The target is MraZ, a transcriptional regulator from Actinomycetota, and the sequence used here may represent a single domain of the protein.

Target sequence: MCKSGSRHERRRKVFLGEFRHTMDSKGRVVIPSKFRKELQQGCVVTKGLDNCLQILTKTNWLDESEKMASLPSTEKTSRQLRRALFSGAIDSKLDSAGRIQIPENLRKYSEIGINDDVTVTGSGPVIEIWSTKVWKKIQNDADKAFANINEVKG

The starting design is a minibinder of 69 residues: MSKEELFREFIRAGRRAAPESYELDRAEDWVRENMGGEEAERLIRAIDRARERLWREAKKVMMRYAAAQ

Predicted starting complex, target first:
Amino acid sequence: MCKSGSRHERRRKVFLGEFRHTMDSKGRVVIPSKFRKELQQGCVVTKGLDNCLQILTKTNWLDESEKMASLPSTEKTSRQLRRALFSGAIDSKLDSAGRIQIPENLRKYSEIGINDDVTVTGSGPVIEIWSTKVWKKIQNDADKAFANINEVKG
Amino acid sequence: MSKEELFREFIRAGRRAAPESYELDRAEDWVRENMGGEEAERLIRAIDRARERLWREAKKVMMRYAAAQ
Repeated sequence: MCKSGSRHERRRKVFLGEFRHTMDSKGRVVIPSKFRKELQQGCVVTKGLDNCLQILTKTNWLDESEKMASLPSTEKTSRQLRRALFSGAIDSKLDSAGRIQIPENLRKYSEIGINDDVTVTGSGPVIEIWSTKVWKKIQNDADKAFANINEVKG
Repeated sequence: MSKEELFREFIRAGRRAAPESYELDRAEDWVRENMGGEEAERLIRAIDRARERLWREAKKVMMRYAAAQ
């Protein structure tokens, strides 16, 4: 008989691409159609690095939560990671038009106002939502640093 | 409890723990800045025990959600 057990509980989901949308008047962001299948069972929206937001599938959220739960509470770095993951987290799901509601505290963290341009990206295991203004600045700063690596002074 | 309700409770439990975790870190910072010696060490160990207790509830909810999958 075949081998037992699930070999992979997630990890086959890879999100790729960059898509431009807007934050509508009710604080909702359209999710690219290419990403919607993976979110049909619900998802988590939380803070990401560099003032972005992350969207995780429920499966990925459980996996990440289990990893955080295994870290020792006596280590400051572990506590900071736990807080970052959980503090802004909210369960969510797509509406009939494929939109996700972004609450005010996450809009403030991500610097996305009502009617602002947003950039939705796939970053491998997660989806990211960025203010397009912030996204362009980060991309431009990274490009400048890379292009001028020998000219940057320490 | 439905899987959806348990998932929401999982999210809420983790969110509830974060502010208290932050306050415990502020308490440790104050102790390290203002106290010393064995008294400071005892207080820091008490803070660590509170940290472990704080996340235990969230872990229980997470484990119930995981078991329901």

The site on the target includes helical residues (K58, W61, L62, S65, E66, A69, R79, R82, R83, F86, S87), strand residues (C43, V44, I90, D91) and loop residues (S73, T74, A89). The binder meets it with two helices. All structures here are computed, and every outcome reflects a predicted interface score, not a measured affinity. Each variant is compared with the parent sequence, meaning the best design up to that point.

The first mutation is D to A at position 48, in the binder's second helix, where the aspartate rests against target T74. The variant ranks level with the parent sequence, which is retained. Alanine makes no persistent contact, while binder D29 gains a salt bridge to target K76 and binder R8 leaves target D91. The T74 contact appears dispensable.

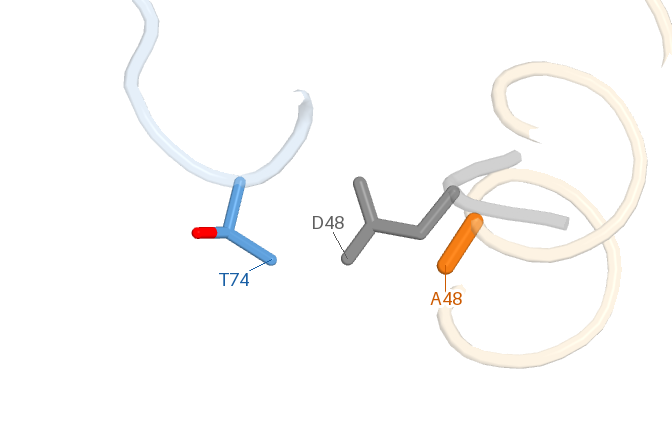
D to A at position 48 beside target T74, with the old side chain in gray, the new one in orange and target residues in blue. Here and below, any dashes link polar atoms that lie close in one sampled model; the discussion ignores those that don't recur across predictions.

In the first helix, F to M at position 10 replaces a ring that lies against target W61, L62 and S65. By the score, the two sequences are comparable, and phenylalanine stays. Methionine keeps W61 and L62 but loses S65, suggesting that a flexible hydrophobic chain can cover the nonpolar part of this patch adequately.

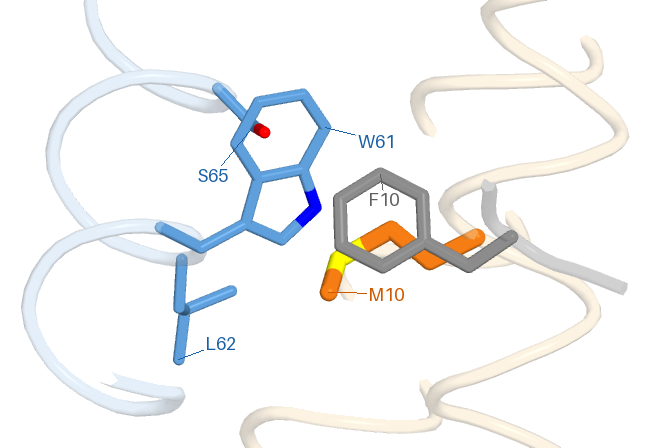
F to M at position 10, with target W61, L62 and S65.

The next variant carries Y to M at position 22, a first-helix tyrosine that only grazes target R83. It ranks higher and becomes the parent sequence. Methionine now settles against R83. An arginine side chain has a hydrocarbon stretch beneath its charged tip, and a flexible, nonpolar methionine may fit along it more easily than a rigid ring.

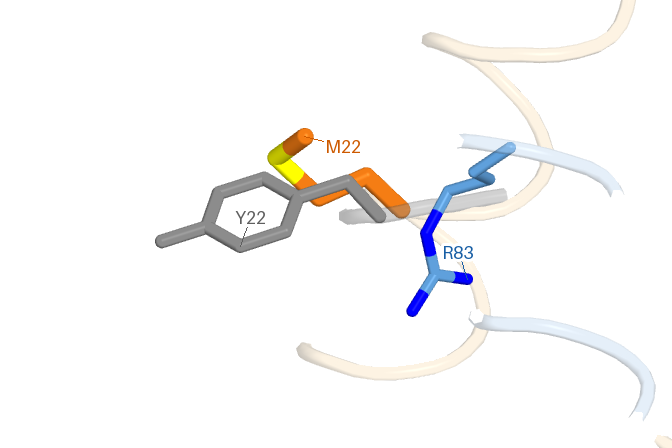
Y to M at position 22, with target R83.

R to K at position 64 alters a second-helix residue with no lasting hold on the target. The ranking is essentially unchanged, and the mutation is not adopted. Lysine is also out of contact and preserves the positive charge, so the interface probably sees little difference.

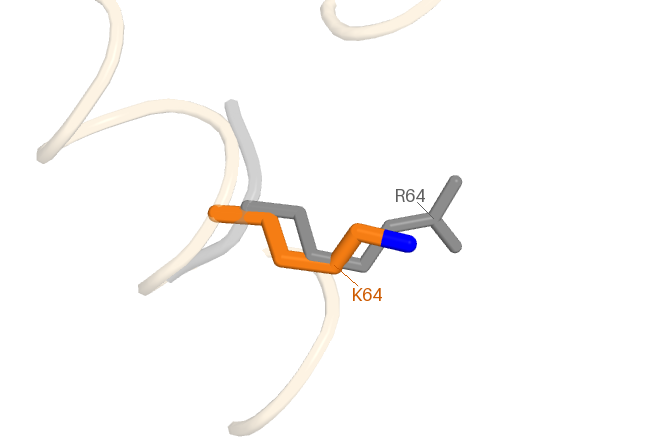
R to K at position 64, with no target residue near enough to be drawn.

A to L at position 18 enlarges a first-helix side chain that sits against target R83 and S87. This variant is inferior by the score. Leucine keeps both partners and reaches target F86, and other contacts form elsewhere, but binder S21 loses its side-chain hydrogen bond and packing with R83. The extra bulk may disturb the close fit around that arginine, so alanine remains.

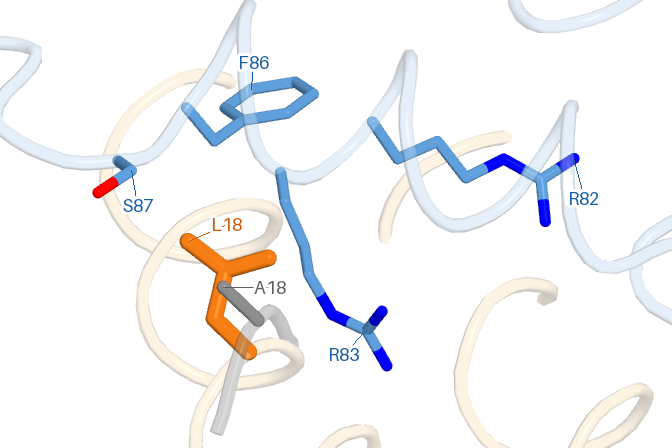
A to L at position 18, with target R82, R83, F86 and S87.

With R to L at position 8, the mutation falls on a first-helix arginine that only brushes target D91 in the parent sequence. The variant ranks neither higher nor lower and is set aside. Leucine lies against D91, and binder F10 trades target L62 for F86. A nonpolar chain cannot pair with an aspartate's charge, which may be why the closer contact brings no benefit.

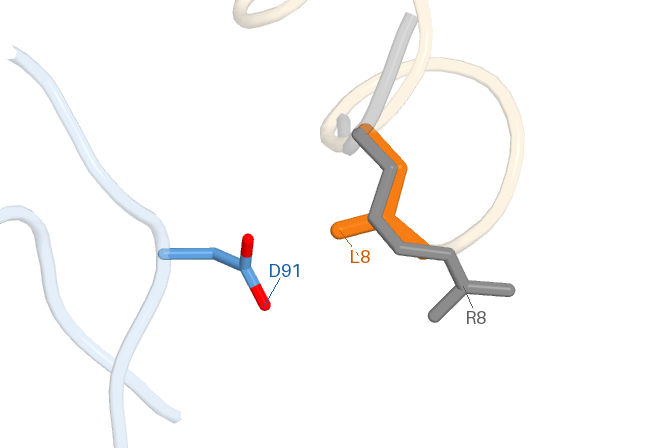
R to L at position 8, with target D91.

Further along this helix, R to V at position 15 removes an arginine that donates a hydrogen bond to the backbone of target A89. The result ranks lower, leaving arginine in place. Valine touches A89 but has no side-chain donor. The lost hydrogen bond is the likely cost, although valine's poor fit to helical backbones may contribute.

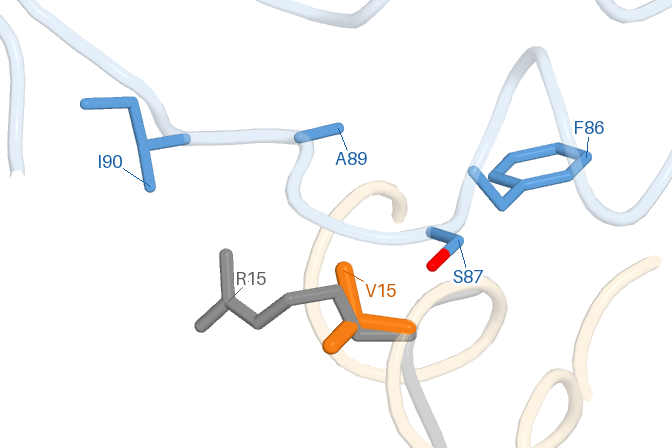
R to V at position 15, with target F86, S87, A89 and I90.

S to R at position 21 replaces a first-helix serine that nestles against target R83 and hydrogen bonds to it. The score places this variant below the parent sequence. The new arginine finds no stable partner, and binder A18 loses R83, although the backbone of binder P19 gains a hydrogen bond to it. A long, positive side chain is probably ill suited to a spot so close to a target arginine, and serine is kept.

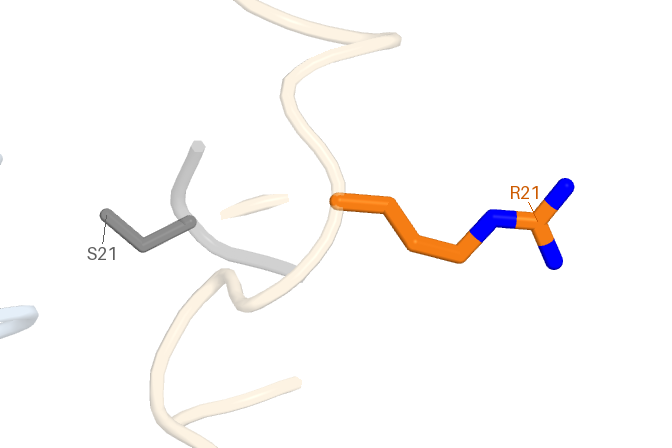
S to R at position 21, with the old binder superimposed on the new pose and no target residue near enough to be drawn.

In the second helix, M to I at position 62 changes a residue that spans target S65, E66 and A69. The variant is inferior by the score and is dropped. Isoleucine retains only S65. It is similarly hydrophobic but shorter and branched near the backbone, so it apparently lacks the reach to lie along the target helix.

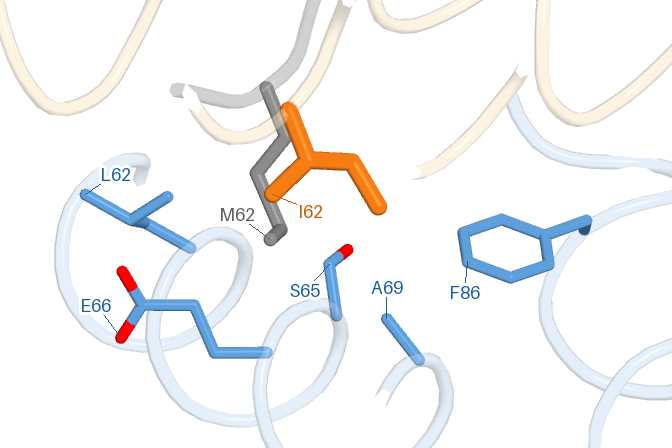
M to I at position 62, with target L62, S65, E66, A69 and F86.

R to Y at position 8 again replaces the arginine in marginal contact with target D91. This variant ranks lower, and arginine stays. Tyrosine rests against D91, as leucine does, and several contacts appear elsewhere, including a salt bridge from binder E28 to target R79. These contacts do not explain the decline, but neither substitution shows any advantage in packing against D91.

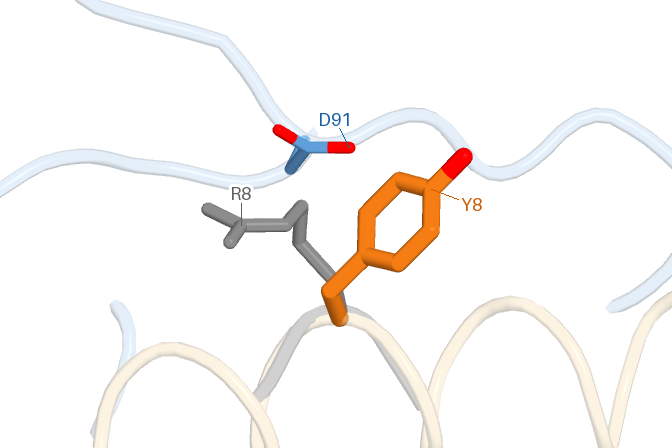
R to Y at position 8, with target D91.

I to M at position 11 concerns a first-helix residue seated on the hydrophobic group of target V44, W61 and I90. No clear difference in rank emerges, so the parent sequence stands. Methionine keeps these partners and extends to target A89 and D91. Either side chain seems to cover the nonpolar surface, and the wider reach adds no evident value.

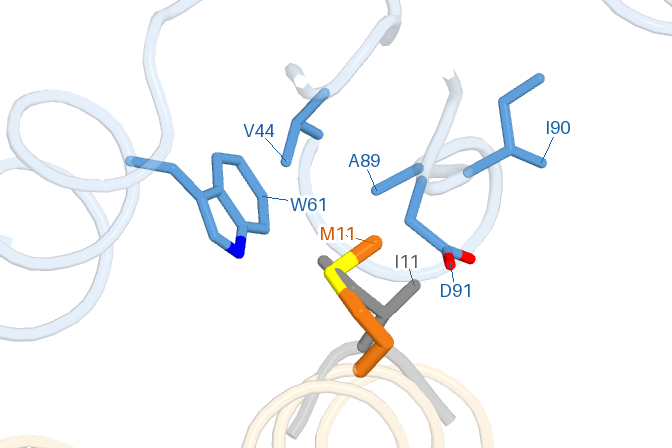
I to M at position 11, with target V44, W61, A89, I90 and D91.

A to F at position 58 puts a ring in the second helix, where alanine has no consistent contact with the target. The variant is superior by the score and becomes the parent sequence, now carrying both M22 and F58. The phenylalanine reaches target A69 and F86. It probably fills a space that alanine leaves open, burying nonpolar surface beside the target's own aromatic ring.

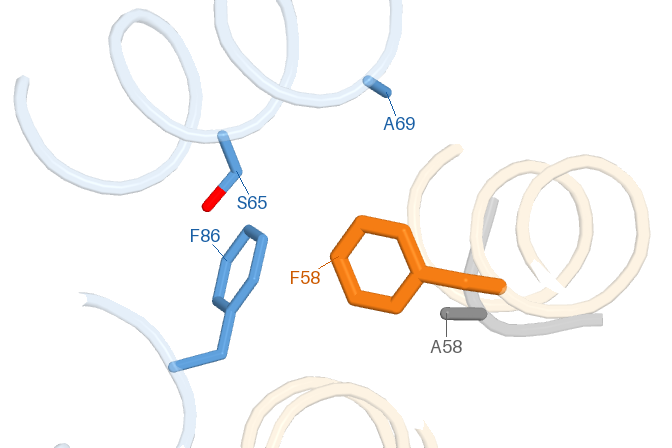
A to F at position 58, with target S65, A69 and F86.

D to W at position 25 replaces a first-helix aspartate that forms salt bridges with target R79 and R83. Relative to the parent sequence, it ranks lower and is not carried forward. Tryptophan lies against target T74, E75, K76 and R79, and binder D29 takes up a salt bridge to R79. However, binder S21 loses its hydrogen bond to R83, and binder A18 loses contact with that arginine. The broader packing apparently cannot replace a negative charge that engages both arginines.

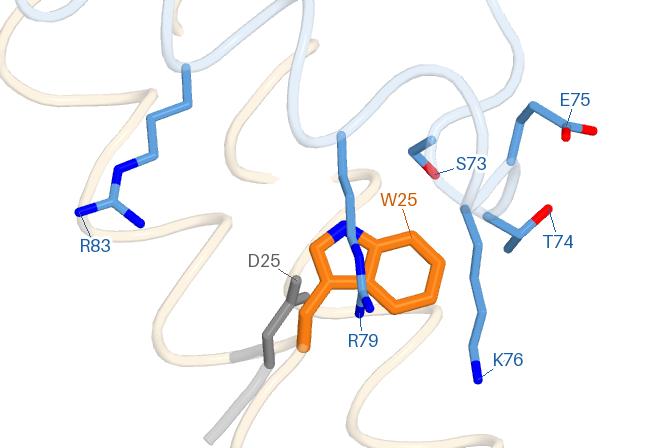
D to W at position 25, with target S73, T74, E75, K76, R79 and R83.

Near the end of the second helix, A to F at position 66 enlarges a residue touching target L62. The parent sequence is superior by the score and is retained. Phenylalanine still touches only L62, so the contacts offer no clear cause. One possibility is that the ring crowds a position where a methyl group suffices.

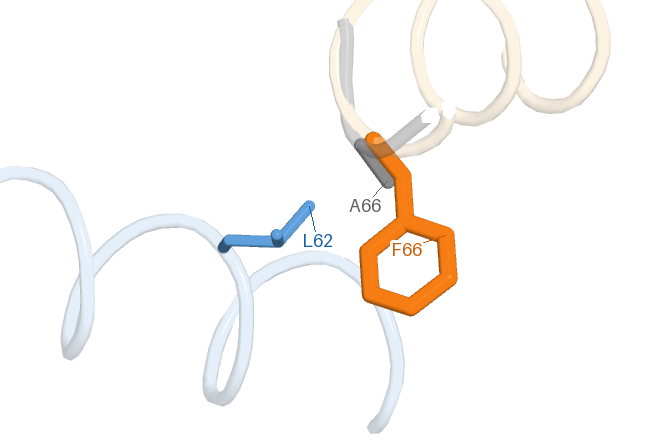
A to F at position 66, with target L62.

W to Y at position 30 exchanges aromatic residues at a first-helix position that does not regularly engage the target. The variant ranks about the same, and tryptophan stays. Tyrosine likewise remains clear of the target, consistent with a conservative change outside the interface.

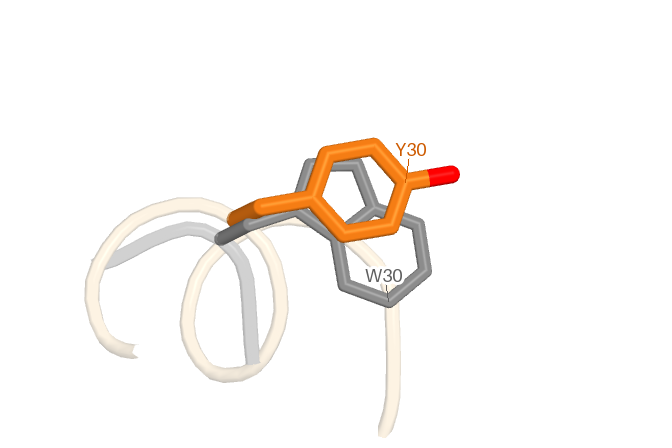
W to Y at position 30, with no target residue near enough to be drawn.

F to W at position 7 enlarges a first-helix ring in contact with target V44, K58, W61 and D91. The score does not meaningfully separate the two, and phenylalanine is kept. Tryptophan has the same partners, while binder I11 loses target V44 and binder F58 gains target S65. The site seems to accept either ring without rewarding the larger one.

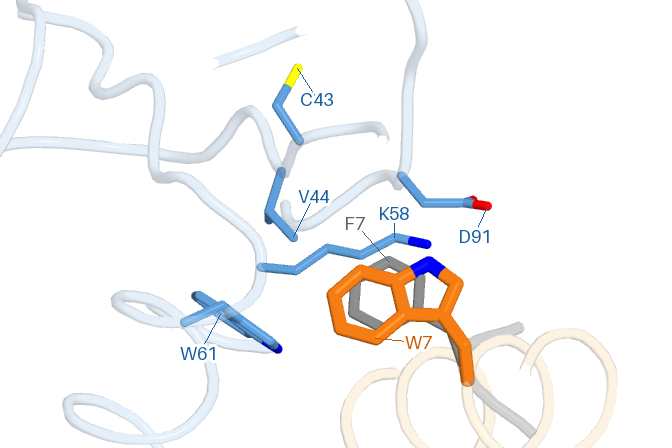
F to W at position 7, with target C43, V44, K58, W61 and D91.

The best design overall combines Y to M at position 22 with A to F at position 58. It ranks far higher than the starting design, and its interface is predicted with confidence. Binder F58 retains its contacts with target A69 and F86. Binder M22 is no longer a consistent contact in this model, so its packing with target R83 is only a tentative explanation for its benefit.

Final sequence: MSKEELFREFIRAGRRAAPESMELDRAEDWVRENMGGEEAERLIRAIDRARERLWREFKKVMMRYAAAQ

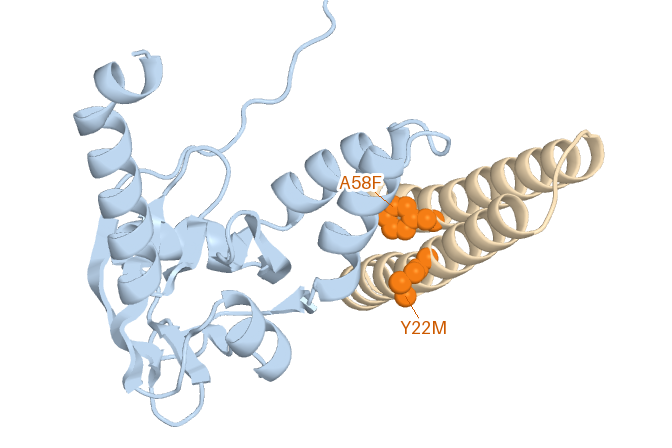
The whole final complex, with the target in pale blue, the binder in pale orange and the side chains that differ from the start as orange spheres.

For this target, the predictions favor a binder that covers the nonpolar surface while keeping specific polar contacts beside it. Hydrophobic residues at binder positions 7, 10 and 11 cover the region around target V44, W61 and L62, with some latitude: phenylalanine or tryptophan at 7, phenylalanine or methionine at 10, and isoleucine or methionine at 11. On the second helix, phenylalanine is favored at 58, facing target A69 and F86, and the long, unbranched methionine at 62. Binder W55 and Y65 also contact the target, though neither is varied here.

On the polar side, the predictions favor arginine at binder position 15 to reach the backbone of target A89, serine at 21 to hydrogen bond with target R83, and aspartate at 25 to pair with target R79 and R83. Nearby, methionine is preferred to tyrosine at binder position 22. The changes to avoid are added bulk at binder positions 18 and 66, tyrosine at 8, a shorter branched chain at 62, a long positive side chain at 21, and the exchange of the hydrogen bond at 15 or the salt bridges at 25 for packing alone.